# Reading a Nanobody Interface on a Racemase-Family Protein

The target is an aspartate/glutamate racemase family protein from the marine bacterium *Maribacter*; the sequence used may be one domain of it. Enzymes of this family interconvert the mirror-image forms of acidic amino acids. The binder is a nanobody, a single antibody domain that reaches its target mainly through three loops, CDR1, CDR2 and CDR3.

Target sequence: MTRVGVLGTTGTILAKVYPEVLSKYGIEVIQPSEDIQDLFVHPSIYDTRYGIKAFSNPVHQKAKENLSMAATYLSRKGAQAVILGCTEIPLAIQYEKIENSLIIDATTVLASALIRESKKMEQLV

Starting nanobody: DVQLVESGGGLVQPGGSLRLSCAYSGSFDYILGLDWYRQAPGKERELVAGIFHFFSDDADSTNYADSVKGRFTISRDSAKNTVYLQMNSLKPEDTAVYYCNARVFLDGYARQYWGQGTQVTVSS

The two are predicted to dock like this:
């Protein structure tokens, strides 16, 4: 698996958090375009009328549909997996695949990367 | 609302060709995607081919299932509000009901619409 998509908060996307970490392990990261982030992802988390931070039990159908479209976007751009990169998005995306792409919890990806970096630091001591 | 009407299905021998059409109409702000799916008896519905045009893209993108690459071609004619699936070198395994699907942007979010399906039968 060498190409992954990421859904996350706008702050995480703009800061390039996932590309910077994952490139160390040879993983290309595909992020939403500005339009997809602004129209489908950001409001699904933050919009006071339907966003997950306002309505999470249950998650509003509009947030589910918009996040599903954003995940489809990443899959169609060639992502082999789509990483759910914040704690809110897994509440809306509770299936394990979209089209031919896996859905992956970001905690698993980041934990593996952090363990490898910790082992590198031990070797330098 | 968006309505989708498929046509062009039928019975064909292995190695033959068919061209499916899907006429779409109705109200929407943007069409984000036009796809062909298929479903054989007892199997799950699967994506066959799709055309996507995300807002800031310069041109349409296409995507194909591995099982049809090189044999099927999706295209659209926006002036006729129609998407096509050209199916060449047909195999018995392509026998299925073929469905048109539209993903649109309307009233601030994505919506999906399905056609009624058209039967394709490939048999010797």
């Amino acid at each position: 698996m060498t190409r992954v998509g990421v859904l996350g908060t706008t702050g995480t996307i703009l800061a390039k958090v996932y590309p910077e970490v994952l490139s160390k392990y040879g993983i290309e990261v595909i992020q939403p375009s500005e339009d997809i982030q602004d129209l489908f992802v950001h409001p699904s988390i933050y919009d006071t009328r339907y966003g997950i931070k306002a309505f999470s039990n249950p998650v509003h159908q509009k947030a589910k549909e918009n996040l599903s479209m954003a995940a489809t976007y990443l899959s169609r751009k060639g992502a082999q997996a789509v990483i759910l990169g914040c704690t809110e998005i897994p509440l809306a995306i509770q299936y394990e695949k979209i089209e031919n792409s896996l859905i992956i919890d970001a905690t698993t990806v980041l934990a593996s990367a952090l363990i490898r970096e910790s082992k590198k630091m031990e070797q330098l001591v | 609302d968006v309505q989708l009407v498929e046509s062009g299905g039928g019975l064909v021998q292995p190695g033959g060709s068919l061209r499916l059409s899907c006429a779409y109409s109705g109200s929407f702000d943007y069409i984000l995607g036009l796809d062909w799916y298929r479903q054989a008896p007892g199997k799950e519905r699967e994506l066959v081919a799709g055309i996507f045009h995300f807002f800031s893209d310069d041109a349409d993108s296409t995507n194909y299932a591995d099982s049809v690459k090189g044999r099927f071609t999706i295209s659209r004619d926006s002036a006729k509000n129609t998407v096509y699936l050209q199916m060449n070198s047909l195999k018995p395994e392509d026998t299925a009901v073929y469905y048109c699907n539209a993903r649109v942007f309307l009233d601030g979010y994505a919506r999906q619409y399905w056609g009624q399906g058209t039967q394709v039968t490939v048999s010797s």

Residues are numbered sequentially along each chain, not by an antibody scheme. The structures are computed, not measured, and so are the outcomes: whether a swap helped or hurt binding is a calculation, drawn from how a structure prediction model rated the interface.

The site lies mostly on target helices. Ile36, Leu39, Phe40 and Met69 offer a greasy surface, Arg76 and Lys77 supply positive charge, and Asp35 and Glu65 supply negative charge. In the starting model, the nanobody's Phe55 (CDR2) and Phe105 (CDR3) covered target Phe40, while its Asp35 (CDR1) and Asp57 (CDR2) formed salt bridges with target Arg76 and Lys77. Each round below tested its swaps on the running best.

## Asp57→Glu

This CDR2 swap lengthened an acidic side chain by one carbon. The calculation neither favored nor disfavored it, so the starting design remained the running best. Asp57 had formed a salt bridge with target Lys77, and Glu57 formed the same one. The likely reason for the tie is that both residues carry the negative charge that Lys77 attracts.

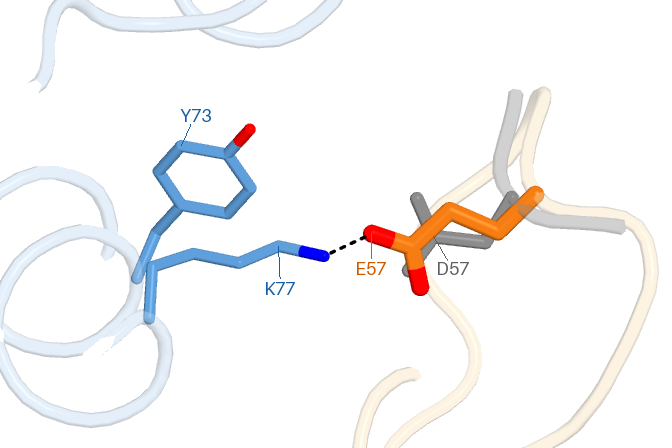
Close-up of Asp57→Glu, old side chain gray and new one orange, with target residues Tyr73 and Lys77 in blue. In every panel, a dashed line is a polar contact in that particular model; the description keeps to bonds found in a majority of the models.

## Arg103→Lys / Phe105→Tyr / Gln112→Lys

Three CDR3 positions changed together. The combination was favored by the calculation and became the running best. Lys103 still lay against target Met69 with its positive charge near that of Arg76, as Arg103 had. Tyr105 kept the contact with target Phe40, and Lys112 reached Met69, where Gln112 had held no steady contact. That added contact may have helped, but the three swaps were not separated, so none can claim the gain.

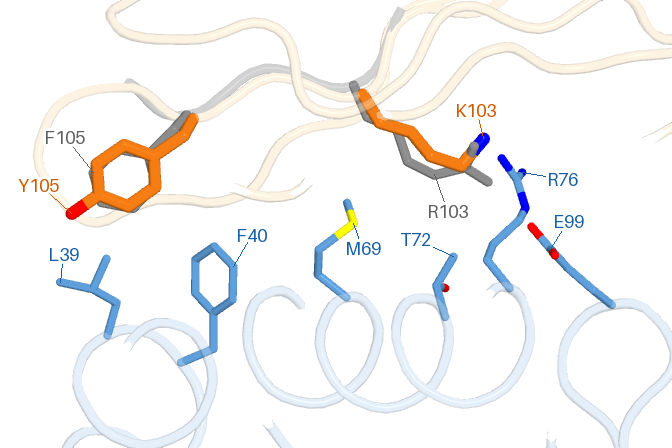
Close-up of Arg103→Lys and Phe105→Tyr, with target residues Leu39, Phe40, Met69, Thr72, Arg76 and Glu99.

## Phe54→Met

Here a CDR2 aromatic gave way to a flexible, nonpolar side chain. The calculation rated the two about equal, and Phe54 stayed in the running best. Phe54 had rested on target Tyr73; Met54 kept that contact and added Asp35, Ile36 and Phe40. Meanwhile, the neighboring Phe55 lost its contacts with Ile36 and Phe40. The gains and losses may simply have offset each other.

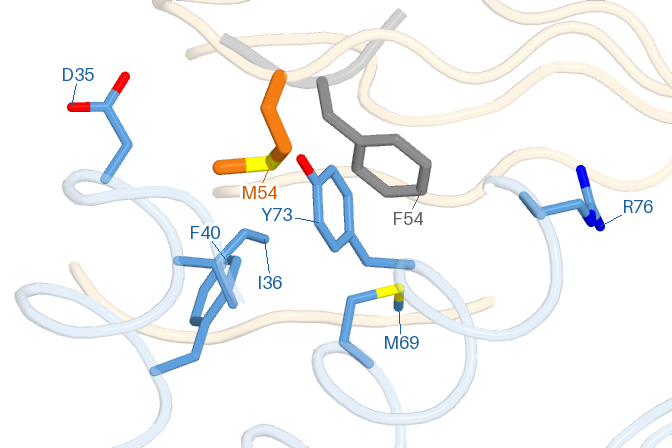
Close-up of Phe54→Met, with target residues Asp35, Ile36, Phe40, Met69, Tyr73 and Arg76.

## Phe54→Val / Tyr109→Arg / Arg111→His

This round joined one CDR2 swap to two in CDR3. The set was strongly disfavored by the calculation, and the running best was kept. Before the change, Phe54 touched target Tyr73, Tyr109 lay against Lys62, and Arg111 formed a salt bridge with Glu65. The model could not place the new version reliably, so its contacts cannot be read. Putting Arg109 near the positive Lys62 could have hurt, but the round does not isolate any one swap.

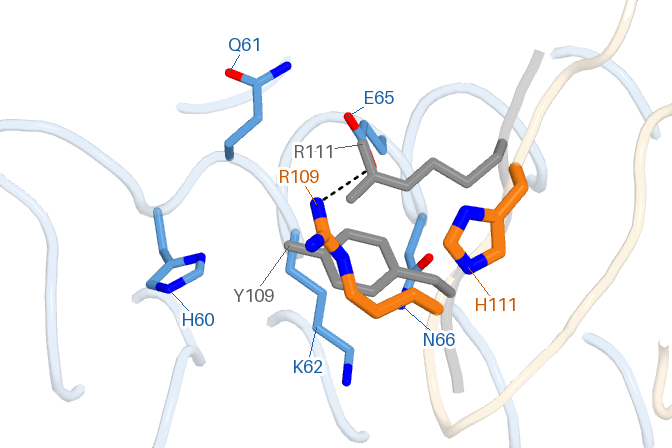
Close-up of Tyr109→Arg and Arg111→His, with target residues His60, Gln61, Lys62, Glu65 and Asn66.

## Asp57→Glu, revisited

The same CDR2 swap was now tried beside Lys103, Tyr105 and Lys112. Again it made no real difference in the calculation, and Asp57 was retained. The salt bridge with target Lys77 was present before and after, consistent with the idea that the charge matters more here than the length of the side chain.

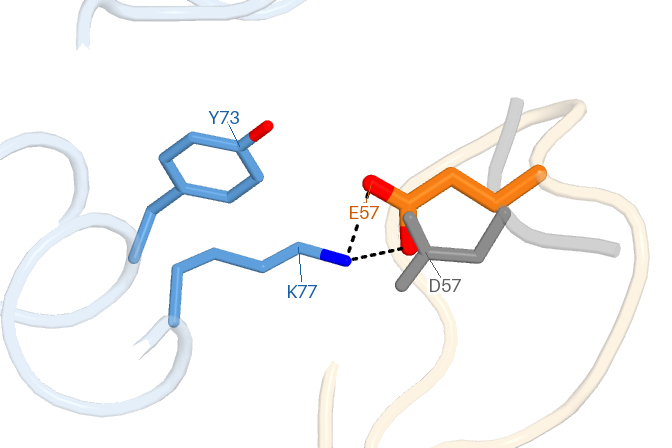
Close-up of Asp57→Glu in the later design, with target residues Tyr73 and Lys77.

## Lys103→Val

In CDR3, a long, charged side chain was exchanged for a short, greasy one. This was strongly disfavored by the calculation, leaving Lys103 in the running best. Lys103 had touched target Met69 while sitting close to the like-charged Arg76. Val103 removed that charge clash, yet the model no longer gave a dependable arrangement. Removing the repulsion was evidently not enough; the loss of a polar group may have mattered.

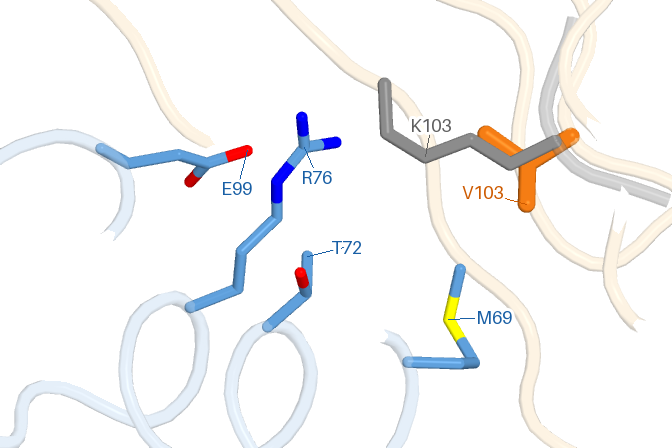
Close-up of Lys103→Val, with target residues Met69, Thr72, Arg76 and Glu99.

## Lys103→Gln

This swap removed the charge at position 103 but kept a fairly long, polar side chain. It was disfavored by the calculation, and Lys103 stayed. Gln103 still lay against target Met69 and was free of the like charge near Arg76. Elsewhere, Lys112 lost its contact with Met69, and the nanobody's Asp35 came close to the target's Glu99, also negative. Those side effects may account for the result.

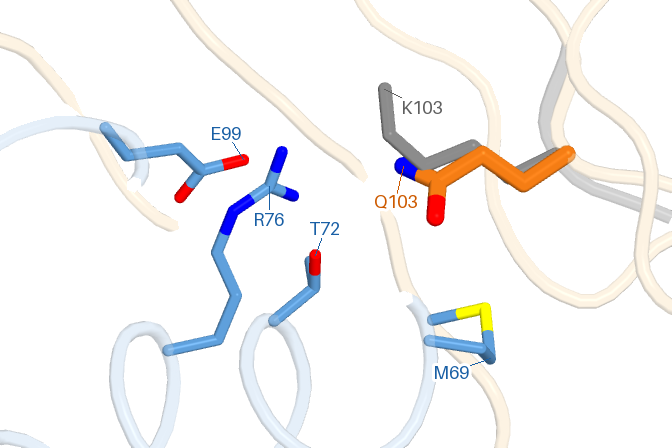
Close-up of Lys103→Gln, with target residues Met69, Thr72, Arg76 and Glu99.

## Ala110→Leu

A small CDR3 residue was replaced by a much bulkier one. The swap was strongly disfavored by the calculation, so Ala110 remained. Ala110 had nestled against target Phe40, Asn66 and Met69, and its backbone hydrogen-bonded to Asn66. With Leu110 the model lost confidence in how the partners fit together. The extra bulk was probably too much for a crowded spot.

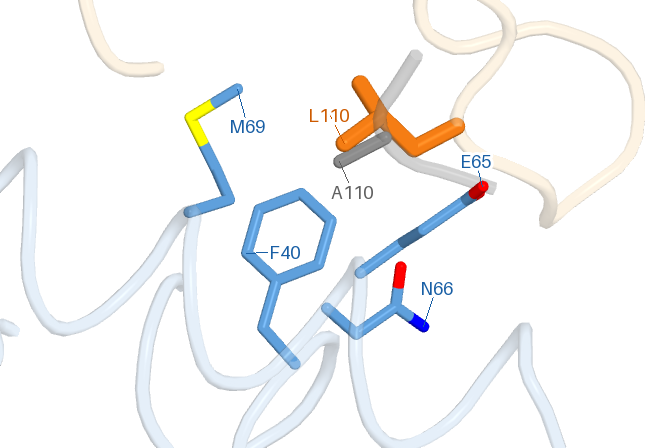
Close-up of Ala110→Leu, with target residues Phe40, Glu65, Asn66 and Met69.

## Lys103→Asn

Position 103 in CDR3 now received a short, polar, uncharged side chain. The swap was favored by the calculation, and Asn103 entered the running best. It kept the contact with target Met69 and eliminated the like charge near Arg76, although Lys112 lost its own contact with Met69. Since Gln103 had shown the same pattern and fared worse, these contacts do not explain the gain. The shorter side chain may simply suit the space better.

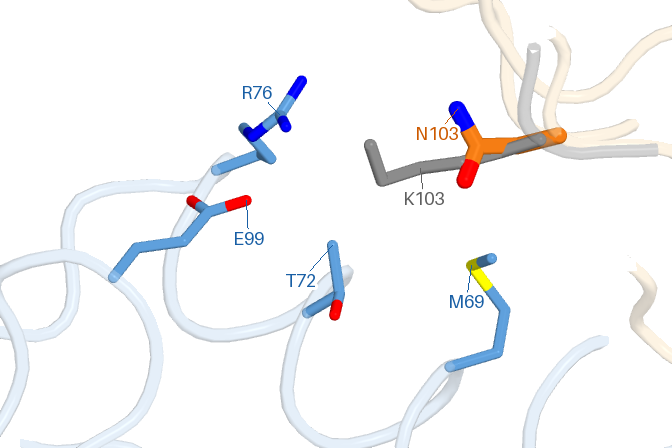
Close-up of Lys103→Asn, with target residues Met69, Thr72, Arg76 and Glu99.

## Tyr105→Asp

This CDR3 swap put a small, negatively charged side chain in place of an aromatic ring. It was strongly disfavored by the calculation, and Tyr105 was kept. Tyr105 had covered target Leu39 and Phe40; Asp105 touched only Phe40. Phe54 gained a contact with Ile36, but that did not rescue the design. A charged group is probably a poor match for this greasy surface.

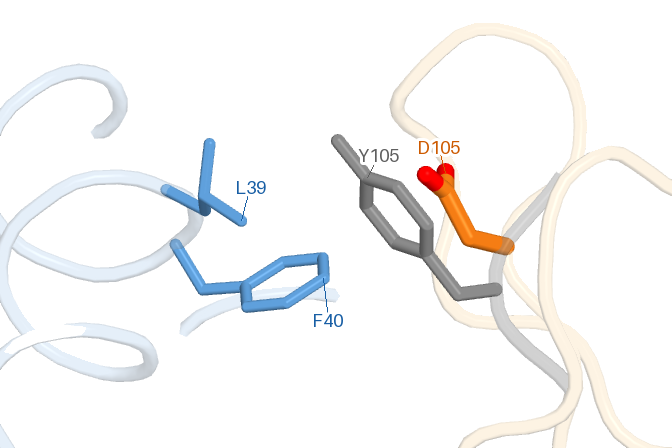
Close-up of Tyr105→Asp, with target residues Leu39 and Phe40.

## Ala110→Asn

Ala110 in CDR3 was tested again, this time with a polar replacement. The calculation strongly disfavored it, and Ala110 stayed in the running best. Asn110 retained the backbone hydrogen bond to target Asn66 and the contact with Met69, but lost Phe40. Nearby, Phe55 let go of Ile36 and Tyr105 let go of Leu39, while the backbone of Ser56 gained a hydrogen bond to Asp35. A larger, polar group seems ill suited to this greasy contact.

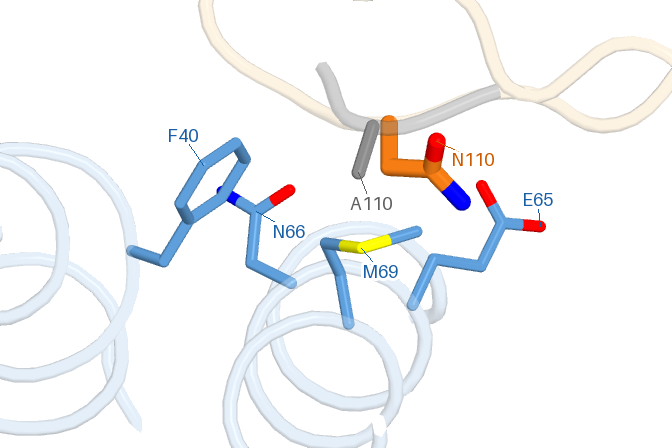
Close-up of Ala110→Asn, with target residues Phe40, Glu65, Asn66 and Met69.

## Leu32→Phe

In CDR1, a branched nonpolar side chain became an aromatic one. The swap was disfavored by the calculation, so Leu32 was retained. Both versions touched target Phe40 and Met69, but with Phe32 in place, Tyr105 lost its contact with Leu39. The larger ring may have disturbed its surroundings.

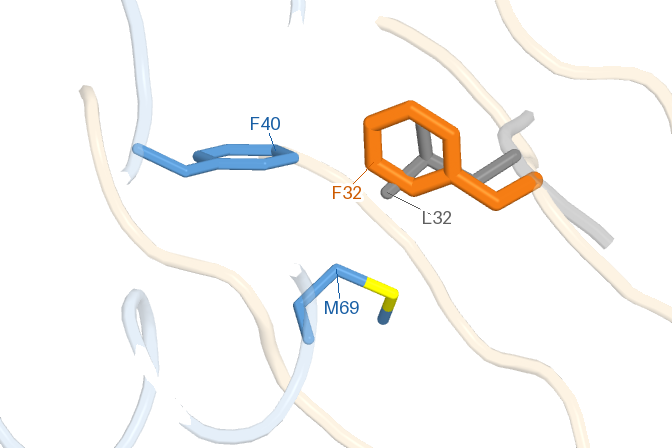
Close-up of Leu32→Phe, with target residues Phe40 and Met69.

## Leu32→Phe / Phe54→Gly / Tyr109→Phe

The CDR1 swap returned with one change in CDR2 and another in CDR3. Together they were disfavored by the calculation, and the running best stood. Phe32 held target Phe40 and Met69, and Phe109 held Lys62 as Tyr109 had. Gly54, with no side chain to offer, lost Tyr73. Phe52 picked up Met69 and Tyr73, and Asp58 a hydrogen bond to Tyr73, but Asp57 lost its salt bridge with Lys77. Leu32→Phe had already fared poorly alone; the other two swaps cannot be judged separately.

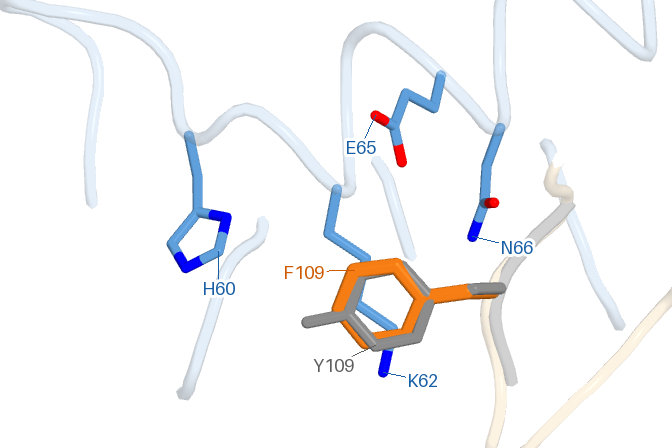
Close-up of Tyr109→Phe, with target residues His60, Lys62, Glu65 and Asn66.

## Asn103→Leu

This swap made position 103 in CDR3 greasy while adding little length. It was strongly disfavored by the calculation, and Asn103 remained. Leu103 still touched target Met69, although Tyr105 lost Leu39. As with Val103, a purely nonpolar side chain fared badly, suggesting that this position needs some polarity even beside a greasy neighbor.

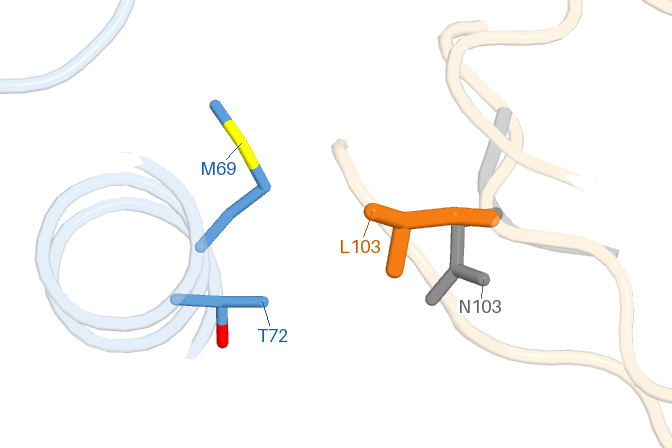
Close-up of Asn103→Leu, with target residues Met69 and Thr72.

## Gly33→Ile

In CDR1, a residue with no side chain was replaced by a branched, nonpolar one. The swap was favored by the calculation and became part of the running best. Gly33 had made no steady contact with the target, whereas Ile33 lay against Met69 and Arg76, and Phe54 also gained contact with Arg76. The added nonpolar surface probably filled space that glycine had left unused.

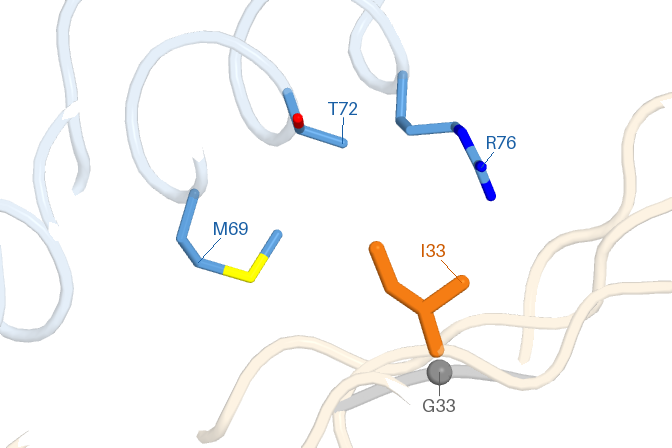
Close-up of Gly33→Ile, with target residues Met69, Thr72 and Arg76.

## The final design

The overall best carries Ile33, Asn103, Tyr105 and Lys112. The calculation favored it by a large margin over the starting design, and its interface was modelled with confidence.

Final nanobody: DVQLVESGGGLVQPGGSLRLSCAYSGSFDYILILDWYRQAPGKERELVAGIFHFFSDDADSTNYADSVKGRFTISRDSAKNTVYLQMNSLKPEDTAVYYCNANVYLDGYARKYWGQGTQVTVSS

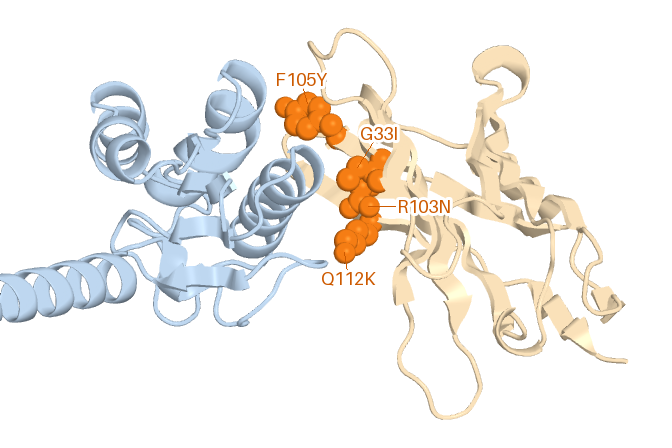
The whole final complex, target in pale blue and nanobody in pale orange, with the side chains that differ from the start shown as orange spheres.

## What this target wants from a binder

The predictions favor a greasy core edged with matched charges. Against target Leu39 and Phe40, they favor an aromatic residue at 105 and disfavor Asp; Tyr was never separated from its companion swaps as an improvement over Phe. Near Met69, they favor Leu over Phe at 32 and Ile over Gly at 33. Position 110 should stay small: Ala outranked both Leu and Asn.

Position 103 calls for a short, polar, uncharged side chain. Asn did best there, and touching Met69 was no guarantee of success, as Gln and Leu showed. At 57, a negative charge facing Lys77 is the sensible choice, with Asp and Glu about equal. Asp35, paired with Arg76, was never varied.

Other positions are less settled. Phe and Met were interchangeable at 54, while Val and Gly there appeared only in losing combinations. The swaps at 109 and 111 were never isolated, so keeping Tyr and Arg is the cautious choice. Lys112 arrived in a favored group, but its contact with Met69 came and went. Above all, the predictions advise against charge on the greasy patch, bulk at 110 and purely nonpolar side chains at 103.